Q: A tyrosine on one of the target's helices offers a binder both an aromatic face and a hydrogen-bonding tip. The target is a metal-sulfur cluster assembly factor from Mucilaginibacter, and the starting design is an 86-residue minibinder.

Target: MIEIAITDPQYQEKLLLMEMLSIVKDPELDLNIVDLGLIYGVSFDLQEKKISILMTLSTPACPAGDYIRSAVEMTAEKAFPAFTIAIEITFTPAWSADMISEMGRQELGW

Starting design: NKKKYIDYEKLSEIFDKALEEAEEIIENNDFDEVIEKYGDLAEEAYEIMKEELGMEERDAYRIKKALAILMVPQLKEALKKKAEKQ

The predicted pose of the binder on its target:
């Protein structure tokens, strides 16, 4: 789960985006993608009006990959309609269950 | 077997309709009435999302919170407009 420094000049915008993204669920793991730790980073370019989201999937062959990407894009666009959304999928580092938040582990019964 | 997939396109349509109705509430009501009617609208949208999207309670609750976040700019504008009355 990413950490957003309270000194970040876009702290409030990033918190809002992460809260909105928590409505997106991974249908394979039955947990929202923020608690799963699938979001590696977010950034706002205020001049270009662009939000970049760096994220991963539970596996490179995740059958729900297109669904999750589309849900992330739609959700971010709803939250920030004046911005364009760029999503980058990476597997470096590879996702692992260690990335699941404490709250996510409780919901999964771990 | 369980419904695992949320139809986010339909969710977006539900959000758009709710935000449009929220604007009508702001235009047609006094400030005290706006707050109450916003709560009623959010609750109504929550029930629609549970039924039409087939969501579990925890998922629907997160989406209700997301809708409330989207409604904040409209509510702030309504507060500003009401404050400009004397």
């Amino acid at each position: 789960m990413i950490e957003i420094a309270i000194t970040d000049p876009q702290y409030q915008e990033k918190l809002l985006l992460m809260e909105m993204l928590s409505i997106v669920k991974d249908p394979e793991l039955d947990l929202n993608i923020v608690d799963l730790g699938l979001i590696y980073g977010v950034s706002f370019d205020l001049q270009e009006k662009k939000i970049s989201i760096l994220m991963t999937l539970s596996t490179p062959a995740c059958p729900a990959g297109d669904y999750i990407r589309s849900a992330v894009e739609m959700t971010a666009e709803k939250a920030f309609p004046a911005f364009t959304i760029a999503i980058e999928i990476t597997f470096t580092p590879a996702w692992s269950a260690d990335m699941i938040s404490e709250m996510g582990r409780q919901e999964l019964g771990w | 077997n369980k419904k695992k997939y949320i139809d986010y396109e339909k969710l977006s349509e539900i959000f758009d309709k709710a935000l449009e109705e929220a604007e009508e509430i702001i235009e047609n009501n006094d400030f005290d009435e706006v707050i109450e009617k916003y709560g009623d609208l959010a609750e109504e949208a929550y029930e629609i999302m549970k039924e039409e999207l087939g969501m579990e309670e925890r998922d629907a609750y997160r989406i209700k919170k997301a809708l409330a976040i989207l409604m904040v700019p409209q509510l702030k504008e309504a507060l500003k407009k009401k404050a400009e009355k004397q």

How do they meet?

A: The structures and binding outcomes here are all predictions, with no experimental measurement behind them. That tyrosine, target Tyr67, meets the binder's opening loop and first helix. The binder's third helix covers target Leu16, Met20 and Ile23. Each round is compared with the incumbent, the best design so far.

Q: What happens with binder Tyr8 to Phe and Arg62 to His?

A: Computed binding goes down. Tyr8, in the first helix, hydrogen-bonds to the backbone of target Ile23 and Lys25, while Arg62, in the third, forms a salt bridge with target Glu107. Phe lacks the hydroxyl and His is shorter and mostly neutral, so either could matter, but no reliable pose emerges.

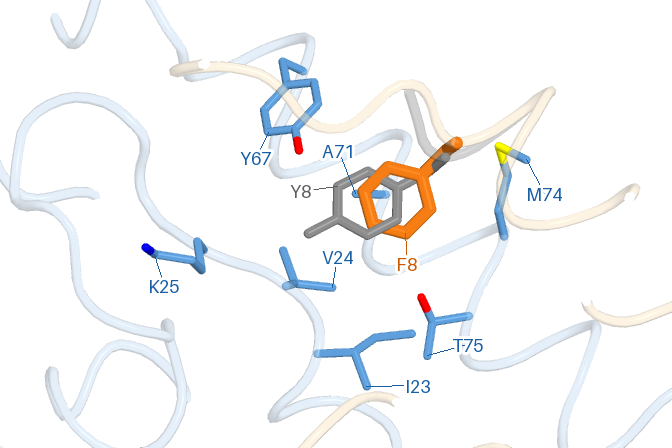
Binder Tyr8 to Phe near target Ile23, Lys25 and Tyr67, with the old side chain gray, the new one orange and the target blue. Dashes in these pictures mark polar contacts in a single prediction; the text follows the consensus of the predictions, so the two can differ.

Q: And Tyr8 to Phe with Arg58 to Gly?

A: This ranks far lower, with no dependable placement. Binder Arg58 bridges target Asp30 and Glu107. Glycine removes that charge and may loosen the third helix, though its effect cannot be separated from Phe8's.

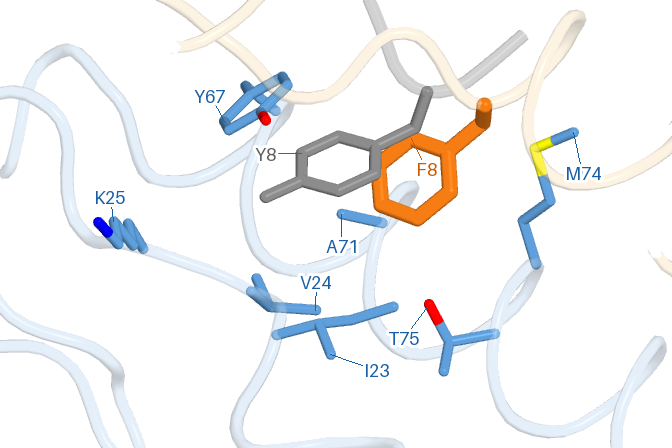
Binder Tyr8 to Phe beside target Ile23, Val24 and Tyr67.

Q: What about Glu9 to Lys?

A: Computed binding holds about level, and the starting design stays. Either side chain only grazes target Met74 from the first helix, which may explain why reversing the charge matters little.

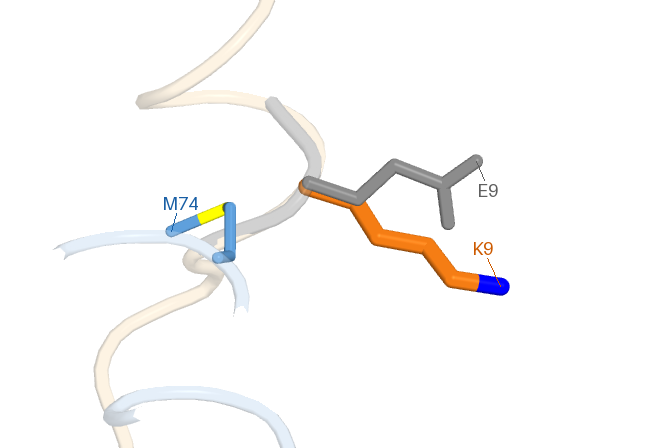
Binder Glu9 to Lys near target Met74.

Q: Tyr8 to Lys with Glu9 to Ala?

A: Computed binding drops sharply, and the pose is uncertain. Glu9 contributes little contact, so suspicion falls on Lys8, which would put a charge where the ring lies against target Ile23, Val24, Tyr67 and Ala71.

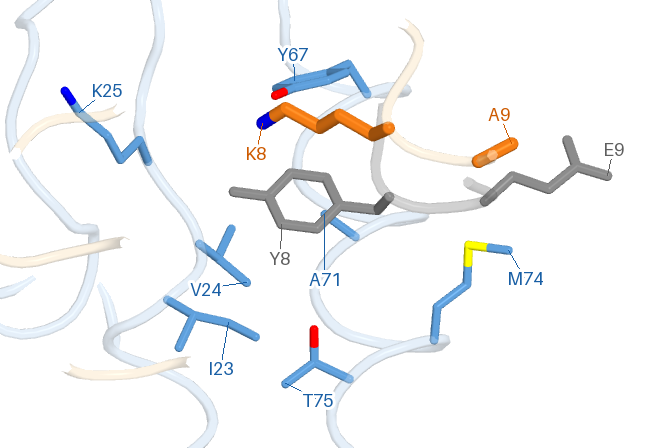
Binder Tyr8 to Lys and Glu9 to Ala, overlaid on the earlier pose near target Tyr67, Ala71 and Met74.

Q: Suppose Glu9 to Lys accompanies Arg62 to His.

A: The pair ranks much lower and finds no convincing fit. Lys9 alone is neutral, which points to His62 in this setting, or to the combination. Arg62's bridge to target Glu107 and its packing on Ser22 and Ile23 may be missed.

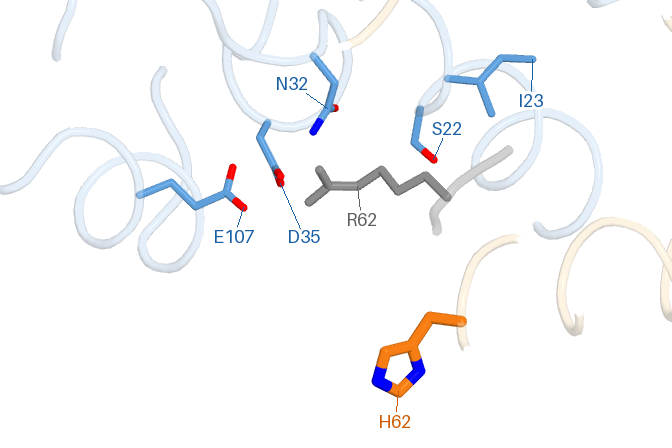
Binder Arg62 to His, overlaid on the earlier pose near target Ser22, Ile23 and Glu107.

Q: How do Ile6 to Tyr and Asp59 to Asn fare?

A: Computed binding falls steeply, leaving no trustworthy pose. Binder Ile6, in the opening loop, and Asp59, in the third helix, both rest on target Lys25. Asn cannot keep Asp59's salt bridge to it, and a bulky Tyr6 might disturb the loop's backbone hydrogen bond to target Tyr67.

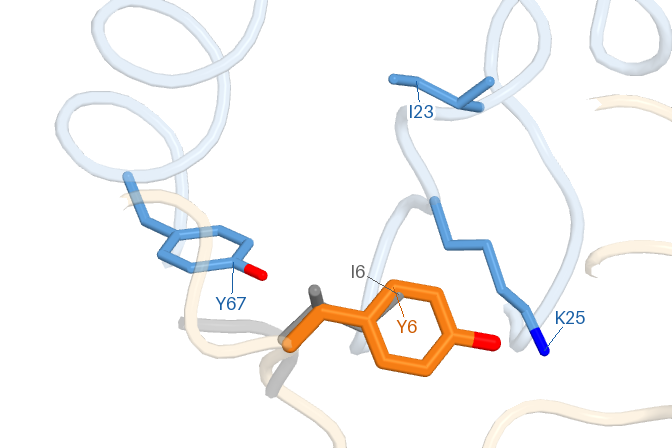
Binder Ile6 to Tyr beside target Ile23, Lys25 and Tyr67.

Q: What comes of Lys3 to Pro with Ile69 to Ala?

A: Computed binding goes up, and this becomes the incumbent. Lys3 has no lasting contact, whereas Pro3 packs against target Pro27 and Glu28, perhaps stiffening the loop. Binder Lys4 gains a backbone hydrogen bond to Pro27 and takes over Arg58's bridge to Asp30. In the third helix, Ala69 gives up most of Ile69's contact with target Leu16, Glu19 and Met20. The loop looks the likelier source of the gain, but neither replacement is isolated.

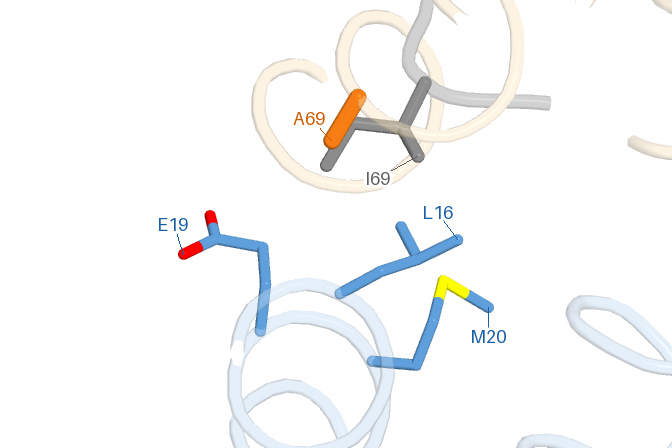
Binder Ile69 to Ala facing target Leu16, Glu19 and Met20.

Q: And Lys2 to Pro, Arg62 to His and Ala68 to Phe?

A: The trio ranks higher, and all three carry forward. His62 stays on target Ser22 and trades the Glu107 bridge for a hydrogen bond to Asn32, while binder Arg58 reclaims Asp30 from Lys4. Positions 2 and 68 make no steady target contact before or after, so they may act through the binder's shape. Evidently His62's effect depends on its company.

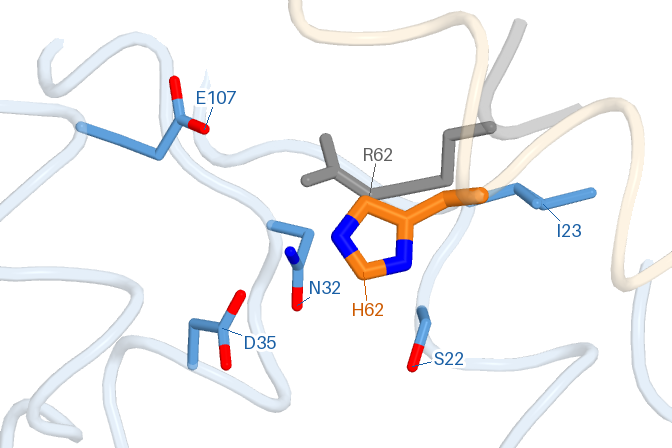
Binder Arg62 to His near target Ser22, Asn32 and Glu107.

Q: What about Asp16 to Tyr with Leu70 to Phe?

A: Computed binding goes down a long way, with no settled pose. Tyr cannot reproduce the salt bridge from binder Asp16, in the first helix, to target Lys78. Phe may also crowd the spot where Leu70, in the third, meets target Met20 and Ala79.

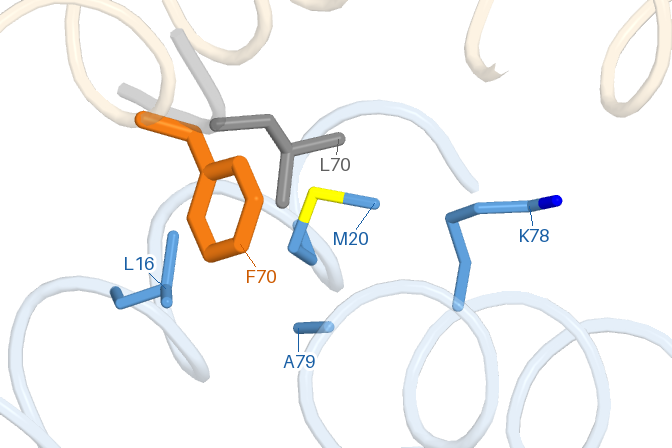
Binder Leu70 to Phe, overlaid on the earlier pose near target Met20, Lys78 and Ala79.

Q: Tyr5 to Met by itself?

A: It ranks far lower, and its placement is unclear. In the opening loop, Tyr5 packs against target Pro27 and Tyr67. Flat rings suit both partners, and a flexible methionine probably cannot supply the same surface.

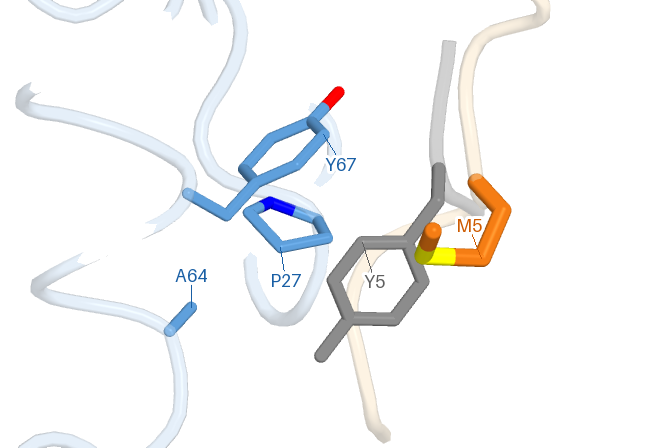
Binder Tyr5 to Met, overlaid on the earlier pose near target Pro27, Ala64 and Tyr67.

Q: How about Tyr8 to Trp, Arg58 to Met and Lys65 to Arg?

A: A large fall in computed binding follows, without a reliable pose. Trp may be too big beside target Tyr67 and Ala71, and Met cannot form Arg58's bridge to Asp30. Arg65 keeps the positive charge facing target Glu19 and seems the mildest change.

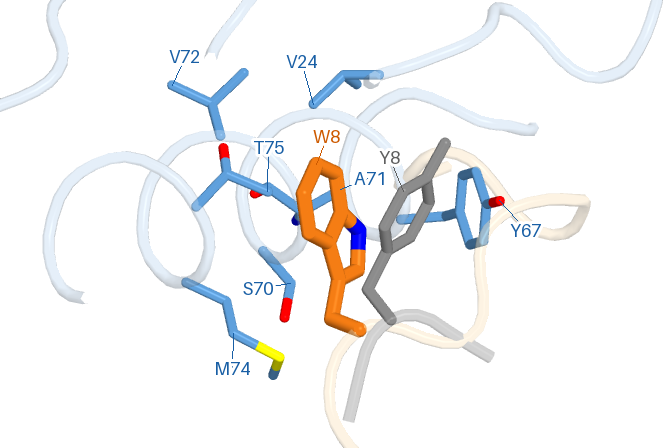
Binder Tyr8 to Trp, overlaid on the earlier pose near target Val24, Tyr67 and Ala71.

Q: Glu9 to Ala, Asp16 to Glu and Leu70 to Met?

A: These rank well below the incumbent, and the pose is unresolved. Ala shortens a side chain now resting on target Met74, Glu lengthens the acid paired with Lys78, and Met reshapes the contact with Met20 and Ala79. Any could contribute.

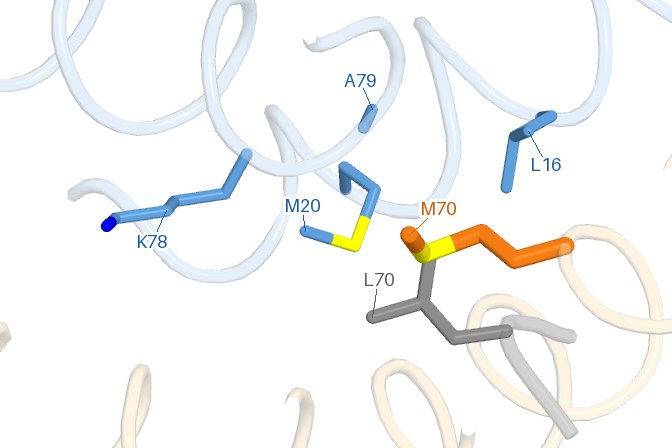
Binder Leu70 to Met among target Leu16, Met20 and Ala79.

Q: What does Asp16 to Tyr do alone?

A: Computed binding plunges, with no credible pose, so this replacement is harmful even without Phe70. The likely reason is that a bulky neutral ring displaces the short acid paired with target Lys78.

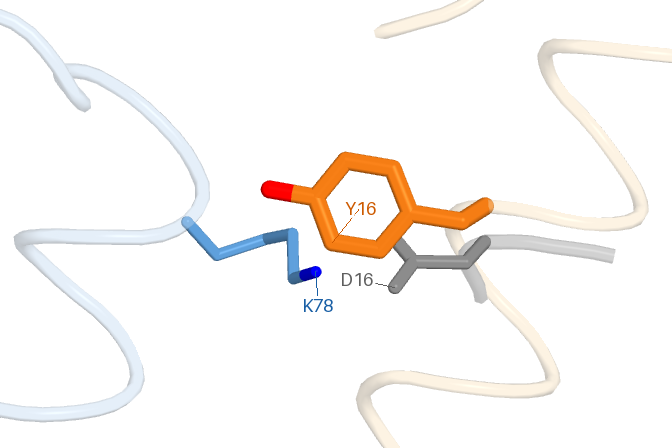
Binder Asp16 to Tyr, overlaid on the earlier pose beside target Lys78.

Q: And Lys4 to His?

A: The ranking is essentially unchanged, so Lys4 stays. Both residues bond to target Pro27 through the backbone, which needs no particular side chain.

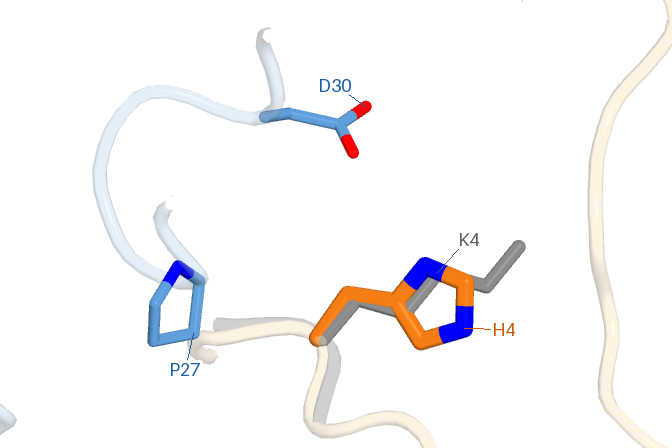
Binder Lys4 to His near target Pro27 and Asp30.

Q: What follows from Tyr8 to Asp with Lys65 to Asn?

A: The design ranks far lower and cannot be placed with confidence. Asp would bring a charge to the largely nonpolar patch around target Val24 and Ala71, while Asn removes the positive charge next to Glu19.

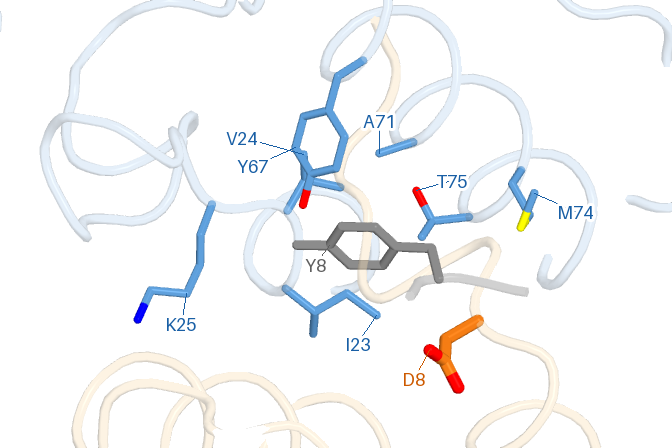
Binder Tyr8 to Asp, overlaid on the earlier pose near target Val24, Tyr67 and Ala71.

Q: Tyr5 to Thr, Leu11 to Ile and Asp16 to Gly?

A: Down goes computed binding, by a wide margin and with no clear pose. The binder gives up both the ring against target Pro27 and Tyr67 and the acid for Lys78. Ile11 also alters a first-helix side chain touching target Ile23, so the blame cannot be apportioned.

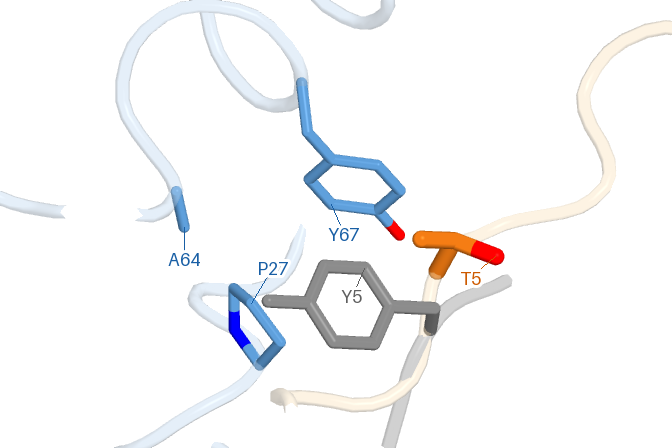
Binder Tyr5 to Thr, overlaid on the earlier pose near target Pro27, Ala64 and Tyr67.

Q: What about Tyr8 to Leu with Pro73 to Tyr?

A: Computed binding rises, making this the incumbent. Leu8 gives up the hydrogen bonds to the target's backbone but packs on Tyr67, Ser70 and Ala71, and binder Leu11, Ser12 and Phe15 gain contact with Met74. Where Pro73 has no steady partner, Tyr73 reaches from the third helix to target Leu16 and Phe80 and hydrogen-bonds to Glu13. Tyr8 is therefore replaceable, although the new contacts of Tyr73 could be offsetting its loss.

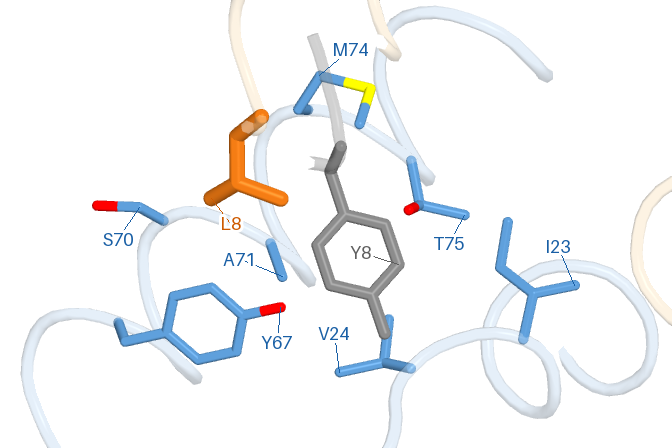
Binder Tyr8 to Leu beside target Tyr67, Ser70 and Ala71.

Q: And Met49 to Ala?

A: It ranks higher and is carried forward. Neither side chain, in the second helix, has a steady target contact, so the effect is presumably indirect. Binder Lys65 gains a salt bridge to target Glu19, Phe15 shifts from Met74 to Met20, and His62 loses a hydrogen bond to Ser22. The contacts do not show why.

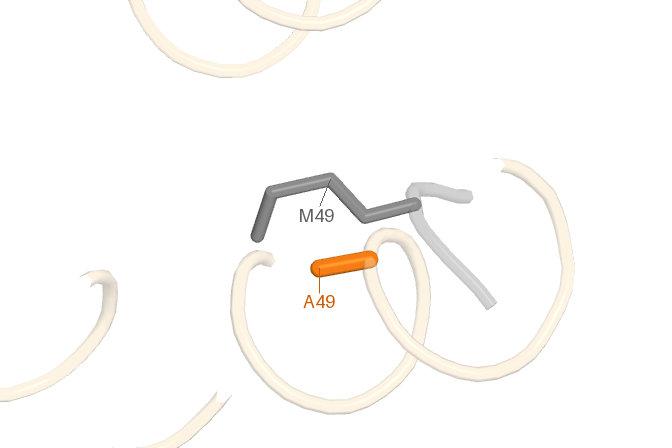
Binder Met49 to Ala, with no target residue close enough to draw.

Q: How do Leu11 to Glu, Asp16 to Glu and Ala69 to Val fare?

A: Computed binding goes down, and the incumbent stands. Glu11 takes over the bridge to target Lys78 from position 16, whose longer acid finds no steady partner. Val69 packs on target Glu19, but binder positions 11 and 12 lose Met74, and Ala66 loses Ile23. That lost packing may outweigh the gains.

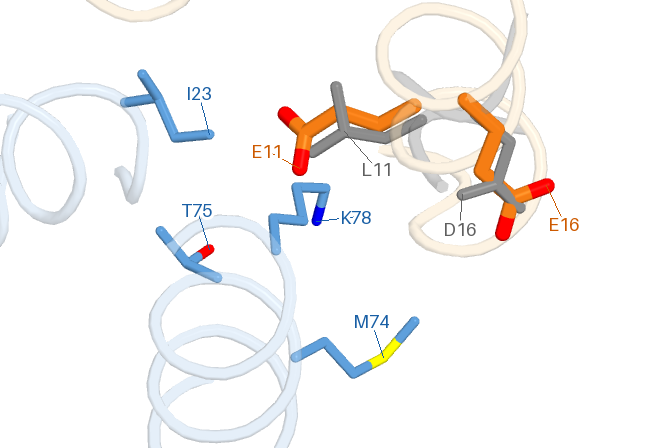
Binder Leu11 to Glu and Asp16 to Glu near target Met74 and Lys78.

Q: Which design is best overall?

A: The incumbent that gains Ala49, which also carries Pro2, Pro3, Leu8, His62, Phe68, Ala69 and Tyr73. It ranks far higher than the start, with a confidently predicted interface.

Final design: NPPKYIDLEKLSEIFDKALEEAEEIIENNDFDEVIEKYGDLAEEAYEIAKEELGMEERDAYHIKKALFALMVYQLKEALKKKAEKQ

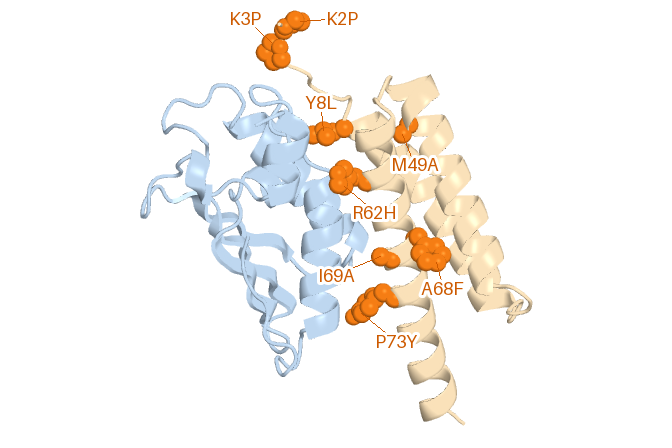
The final complex, with the target pale blue, the binder pale orange and the side chains that differ from the start as orange spheres.

Q: What does this target want from a binder?

A: The predictions favor an aromatic ring at binder position 5 against target Pro27 and Tyr67, and a short acid at 16 for Lys78. Single replacements give these two the clearest support. The opening loop also contributes Pro3 and backbone hydrogen bonds from positions 4 and 6.

The favored design lays Leu8 against target Tyr67 and Ala71, Leu11 on Met74, and Phe15, Ile63, Ala66 and Leu70 over the patch around Met20 and Ile23. Tyr73 extends that cover to Leu16 and Phe80. Complementary charges line the edge: binder Arg58 for target Asp30 and Glu107, Asp59 for Lys25, and Lys65 for Glu19.

The predictions argue against removing the ring at 5 or the aspartate at 16. More tentatively, since these come with other replacements, they disfavor charge or extra bulk at 8, an acid at 11, and neutralizing 58, 59 or 65.